# Side-chain changes in a nanobody against Slr1614

Our target is the bacterial protein Slr1614: MFLHITAVTYLHEYQIDVLFNNGRRGVVDLRCELNGKMFEPLRELPLFAQVAIDPELETVVWPNGADFAPEFLYYLAFRDDPALQEQFQRWGYCAAPVEPRQTERRAPKRQKKPSARRVPVA

We start from this nanobody, numbered sequentially along its chain: QVQLVESGGALVQPGGSLRLSCAASGFTFSINFMRWYRQAPGKEREWVAGIFIGTGYTSYEDSVKGRFTISRDDARNTVYLQMNSLKPEDTAVYYCAKIEWRGGYYIPDYWGQGTQVTVSS

Structure prediction before any mutation:
Amino acid sequence: MFLHITAVTYLHEYQIDVLFNNGRRGVVDLRCELNGKMFEPLRELPLFAQVAIDPELETVVWPNGADFAPEFLYYLAFRDDPALQEQFQRWGYCAAPVEPRQTERRAPKRQKKPSARRVPVA
Amino acid sequence: QVQLVESGGALVQPGGSLRLSCAASGFTFSINFMRWYRQAPGKEREWVAGIFIGTGYTSYEDSVKGRFTISRDDARNTVYLQMNSLKPEDTAVYYCAKIEWRGGYYIPDYWGQGTQVTVSS
Repeated sequence: MFLHITAVTYLHEYQIDVLFNNGRRGVVDLRCELNGKMFEPLRELPLFAQVAIDPELETVVWPNGADFAPEFLYYLAFRDDPALQEQFQRWGYCAAPVEPRQTERRAPKRQKKPSARRVPVA
Repeated sequence: QVQLVESGGALVQPGGSLRLSCAASGFTFSINFMRWYRQAPGKEREWVAGIFIGTGYTSYEDSVKGRFTISRDDARNTVYLQMNSLKPEDTAVYYCAKIEWRGGYYIPDYWGQGTQVTVSS
């Protein structure tokens, strides 16, 4: 079953509360993710606060069309959960251990032409 | 009052092209989120393409990517769906919808009456 988001609530600053279709709920802080032409306008809090669920894309969308993949938001919400590390690695959010360096995590941001291809969650 | 009127539906051969129009009135066109949906006989209505009018940002359902293009004409308050390389499975009633922000959701609150597209040899 593909992961999707069933509810979102704006909290404050760049934080949102997200409910996933597997019943888990988490807080996601997007402060460091608002980069590039599509996402930089969301640094304006009145615009950021207008986040909502798009039932057709089954994820969060903003009024300018920006969105995030549910898998990425799940990763951000639960990145420290030991039970999920192998799943995050399969999604490409955690590099396999190699030379010990801090690796910058990359957000798969949905801007134009969102991919329908998602990795199923349990 | 919000009104959406679709037009341009026709019978076309496989591989053909067609452009649908959705004339909009009763709201400020330039700040809206608009979508095309379709409903084939015996199936649930499904989304096809969407456009955020203000930014021009577009999105497409996978089965139509590369074949369909959504666009708008701000002077005429009209959204278009250019459909190329049409297939029999594109046969449906096509609807345009105005999407509203409602308490944490984007919801198709207003619908046109639809226009029939039939792809048949």

Every structure and every effect on binding here is a computer prediction, not a measurement.

## The three binding loops

Our first round, Y57F in the binder's CDR2, is expected to weaken binding. The tyrosine rests against the target's M38 and G65, and without its hydroxyl the binder has no reliable placement. Those contacts include no hydrogen bond, so they leave the loss unexplained.

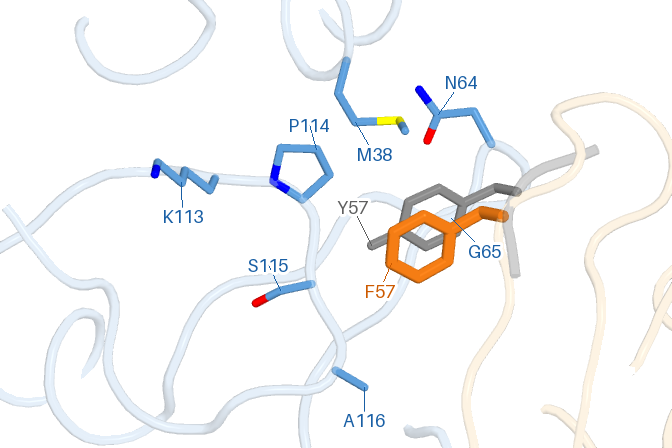
Y57F near the target's M38, N64 and G65, with the old side chain gray, the new one orange and target residues blue. The close-ups each come from a single predicted structure, whose polar contacts are dashed; the text counts only contacts that most of the models share.

The prediction for R35N, in CDR1, places it far below the parent sequence, meaning our best design so far. Arginine forms a salt bridge with the target's D54 and lies against E56. With asparagine the binding mode is uncertain, probably because a short, neutral amide cannot pair with that acidic patch as well.

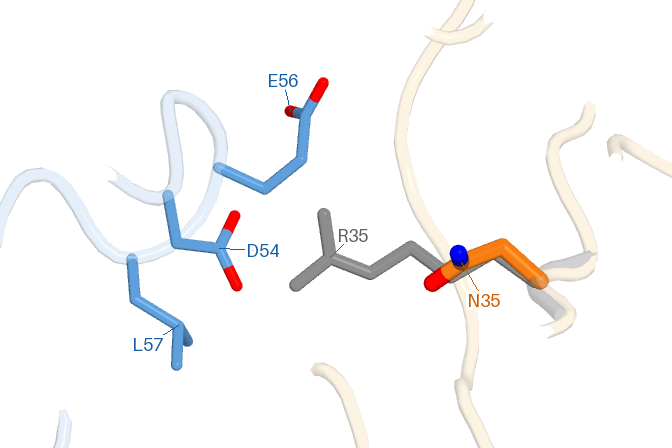
R35N laid onto the parent's pose, beside the target's D54, E56 and L57.

Once we make Y106E in CDR3, the modelled interaction is severely undermined. The tyrosine covers the target's A52 and V61, hydrogen-bonds to the backbone of Q50, and pairs its own backbone with that of I53. The variant finds no convincing fit, plausibly because burying a charge against nonpolar side chains is costly.

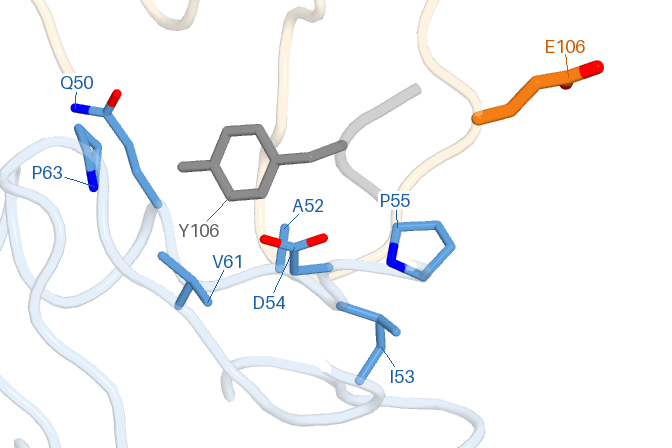
Y106E overlaid on the parent's pose, with the target's Q50, A52, I53 and V61.

The Y57D variant is one to drop, with much worse predicted binding. The ring that meets the target's M38 and G65 is gone, and no clear pose remains. A small carboxylate is likely a poor partner for methionine.

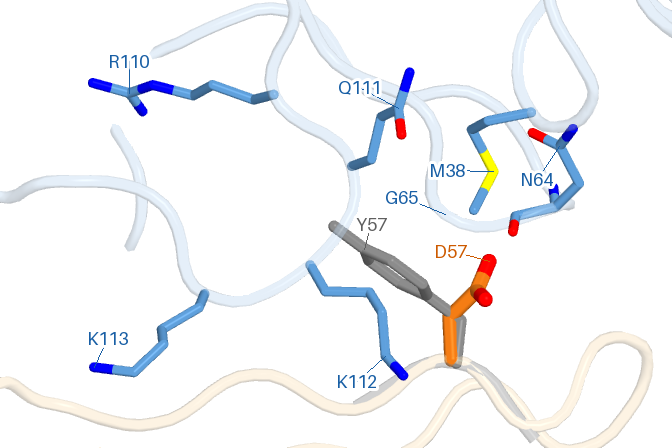
Y57D laid onto the parent's pose, near the target's M38, N64 and G65.

Next is the binder carrying G104A, which is predicted to fall far short of the parent sequence. This CDR3 glycine makes a main-chain hydrogen bond with the target's I53. One added methyl group leaves the complex poorly defined, although alanine could in principle make the same bond, so the cause is unclear.

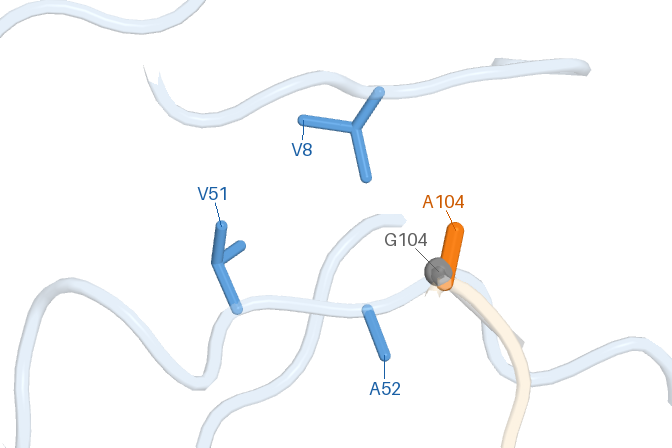
G104A beside the target's V8, V51 and A52.

R35K is expected to improve binding. Arginine forms a salt bridge with the target's D54 alone, whereas lysine here bridges to both D54 and E56 while still lying against E56. Its compact charged tip may fit between the two acids more easily. We carry R35K forward.

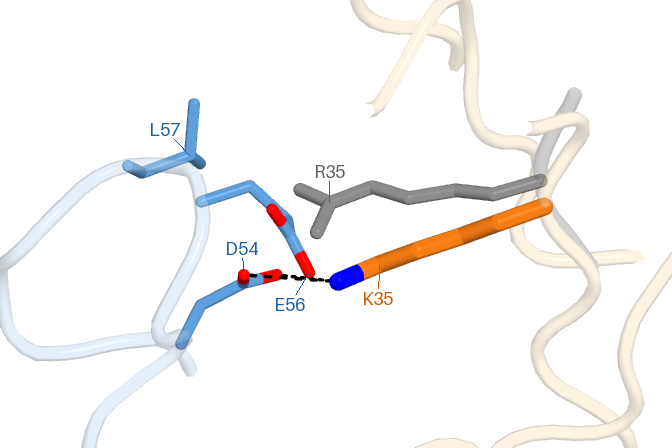
R35K with the target's D54, E56 and L57.

Y106Q ranks far below this new parent sequence in predicted binding. In the parent, the tyrosine touches the target's A52, D54 and V61 and hydrogen-bonds to the backbones of Q50, I53 and V61. Glutamine gives no dependable pose, which suggests that even a neutral polar side chain is a poor match for this surface.

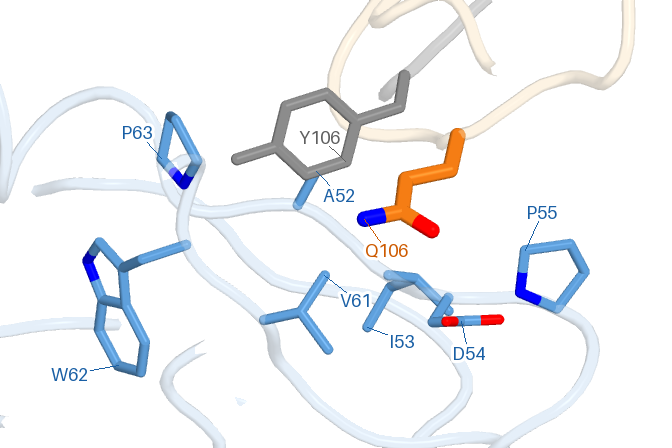
Y106Q among the target's A52, I53, D54 and V61.

## Around the target's I53 and L57

With S59N in CDR2, the computed interaction is strengthened. Serine has no steady partner, while asparagine reaches the target's L57, although the binder's W101 loses its contact with the target's A52. The slightly longer side chain may close a gap beside the leucine. S59N joins the parent sequence.

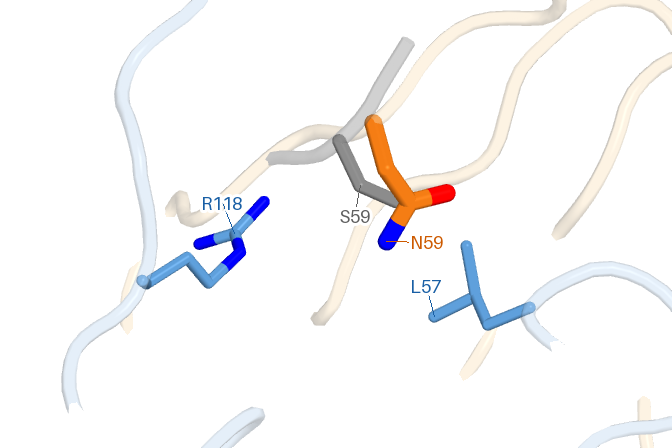
S59N near the target's L57 and R118.

The G104N variant brings no real gain or loss in predicted binding. Asparagine keeps the main-chain bond to the target's I53 and adds a hydrogen bond to the backbone of V8, and the binder shifts position. Perhaps that extra bond offsets the cost of fitting in a side chain, as alanine's methyl could not. We stay with glycine.

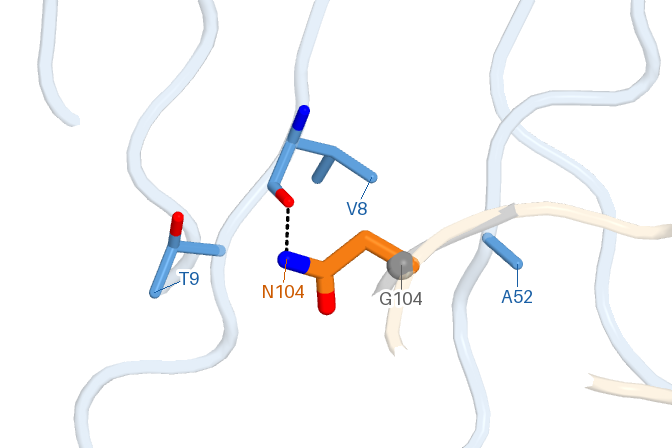
G104N beside the target's V8, T9 and A52.

Now take the binder carrying Y106D, which is predicted to underperform the parent sequence by a wide margin. The ring over the target's A52 and V61 is lost, as is the hydroxyl that bonds to Q50, and the binder cannot be placed reliably. Again, this patch seems to disfavor a strongly polar replacement.

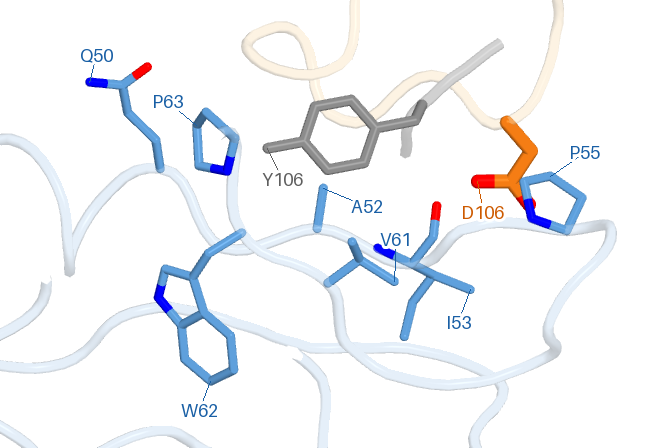
Y106D overlaid on the parent's pose, with the target's Q50, A52 and V61.

K35Y is expected to weaken binding sharply. In the current parent, lysine forms a salt bridge with the target's D54 and leans on E56. Tyrosine yields no settled arrangement. A large neutral residue has now fared as badly as a small one, pointing to positive charge as the likely requirement.

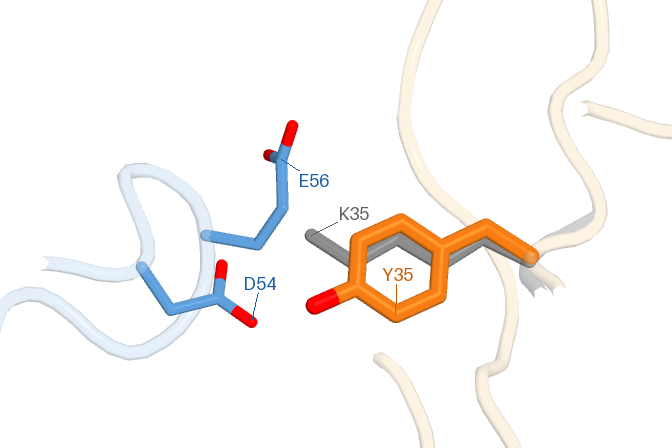
K35Y laid onto the parent's pose, next to the target's D54 and E56.

## The target's N64 loop and nearby strands

This round combines T55I in CDR2 with I107K in CDR3, and the prediction puts the pair far below the parent sequence. The binder's T55 touches the target's N64 and hydrogen-bonds to its backbone, while the binder's I107 has no lasting contact. The variant's pose is uncertain. Losing the threonine hydroxyl may matter, but we cannot separate that from the added charge.

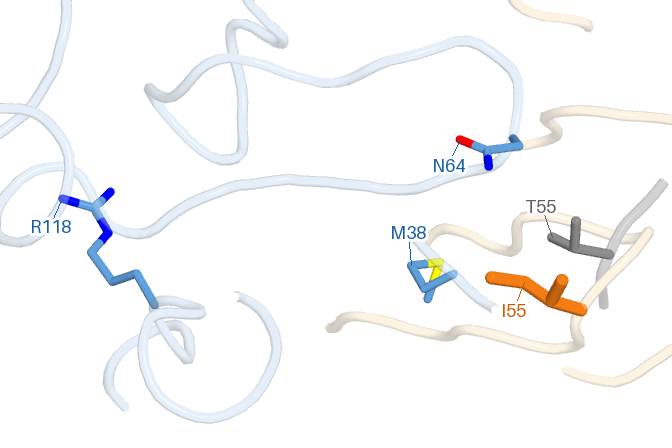
T55I near the target's M38, N64 and R118.

Once Y57I and Y106V are made together, the modelled interaction grows stronger. At binder position 57, tyrosine touches the target's M38 and R118 in the parent, and isoleucine sits against M38 and G65. At binder position 106, valine gives up the contacts with the target's Q50, A52 and V61, but keeps the main-chain bond to I53 and meets D54.

The binder also shifts, so that its W101 reaches the target's P63 and its K35 no longer leans on the target's E56. Compact, branched hydrophobic residues may let the surfaces settle together better. We keep both changes, without crediting either alone.

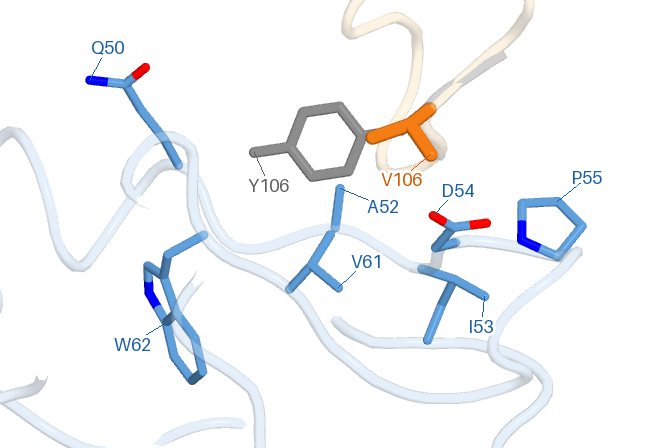
Y106V among the target's A52, I53, D54 and V61.

The variant with K35G and Y105L is one to set aside, with far weaker predicted binding and no trustworthy pose. Glycine cannot form the salt bridge to the target's D54. Leucine replaces a CDR3 tyrosine that lies on the target's I53 and hydrogen-bonds to the backbone of T6. Earlier rounds make the lost charge a suspect, though both changes may contribute.

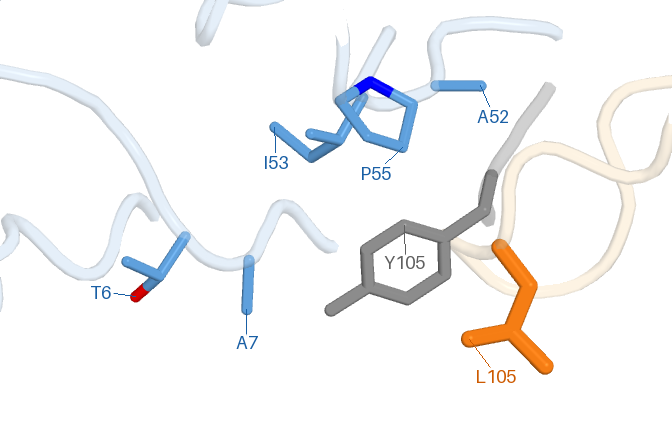
Y105L overlaid on the parent's pose, with the target's T6, A7 and I53.

Consider the binder carrying T55R, which trails the parent sequence in predicted binding. Threonine's hydrogen bond to the backbone of the target's N64 disappears, and arginine only grazes the target's K37, M38 and N64. The binder's F52 loses its hold on N64 too. A long, positive side chain probably fits poorly here, especially near a lysine.

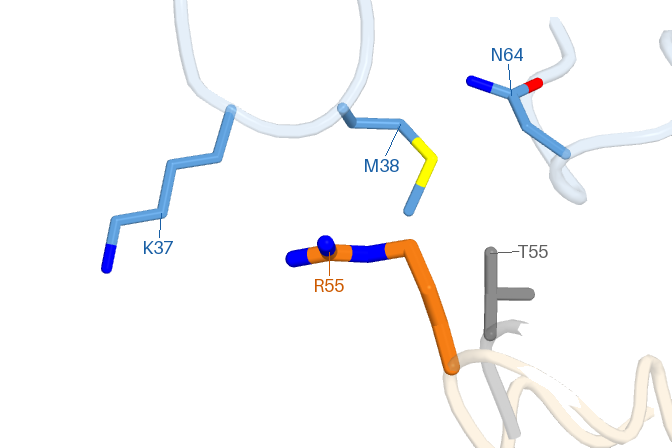
T55R beside the target's K37, M38 and N64.

Y105H is expected to reduce binding. Histidine still rests on the target's I53, but the hydrogen bond to the backbone of T6 is lost. The smaller ring presumably cannot span the distance that tyrosine's hydroxyl does, and we keep Y105.

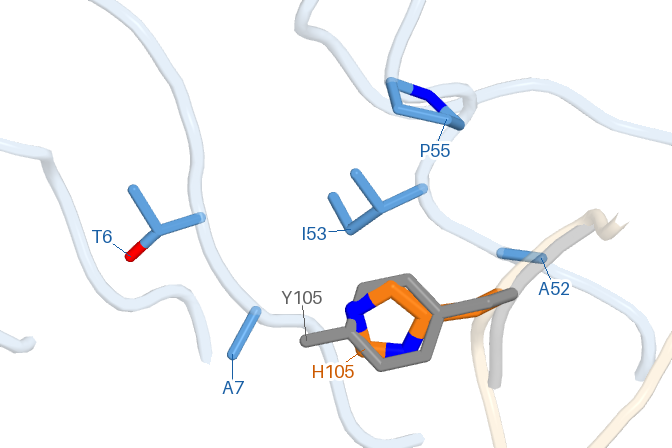
Y105H with the target's T6, A7 and I53.

## The interface as a whole

The best design in the series carries R35K, Y57I, S59N and Y106V. Its predicted binding is far better than that of the starting nanobody, and its interface is modelled with confidence.

Here is its sequence: QVQLVESGGALVQPGGSLRLSCAASGFTFSINFMKWYRQAPGKEREWVAGIFIGTGITNYEDSVKGRFTISRDDARNTVYLQMNSLKPEDTAVYYCAKIEWRGGYVIPDYWGQGTQVTVSS

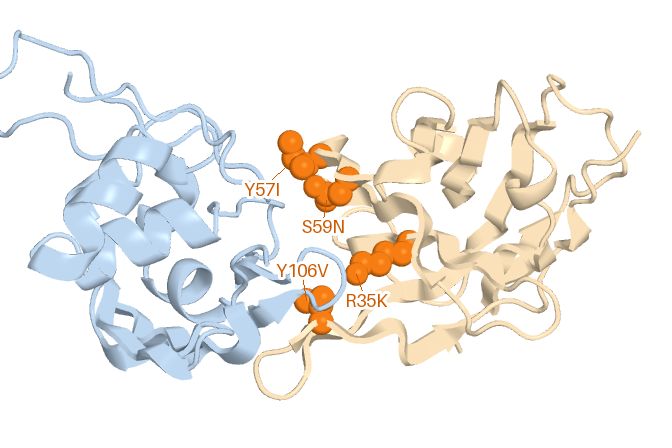
The final complex, with the target pale blue, the binder pale orange and the side chains that differ from the start as orange spheres.

So what does this target want from a binder? The predictions favor a positive charge at binder position 35, facing the target's D54, with lysine ahead of arginine. In CDR2, they favor threonine at 55 for the backbone of the target's N64, and asparagine at 59 to reach the target's L57. In CDR3, they favor main-chain pairing from positions 104 and 106 to the target's I53, with glycine or asparagine at 104, and a tyrosine at 105 that reaches the target's T6.

Binder positions 57 and 106 do best with isoleucine and valine, tested only as a pair. The binder's aromatic residues complete the modelled interface, though none of these four was varied: Y37 and W47 meet the target around E56, F52 lies along its P63 to G65, and W101 covers its A52 and V61 to P63.

The predictions argue against neutral residues at binder position 35, aspartate or phenylalanine at 57, and acids or glutamine at 106. They also disfavor alanine at 104, along with arginine at 55 and histidine at 105, both of which give up a hydrogen bond to the target's backbone.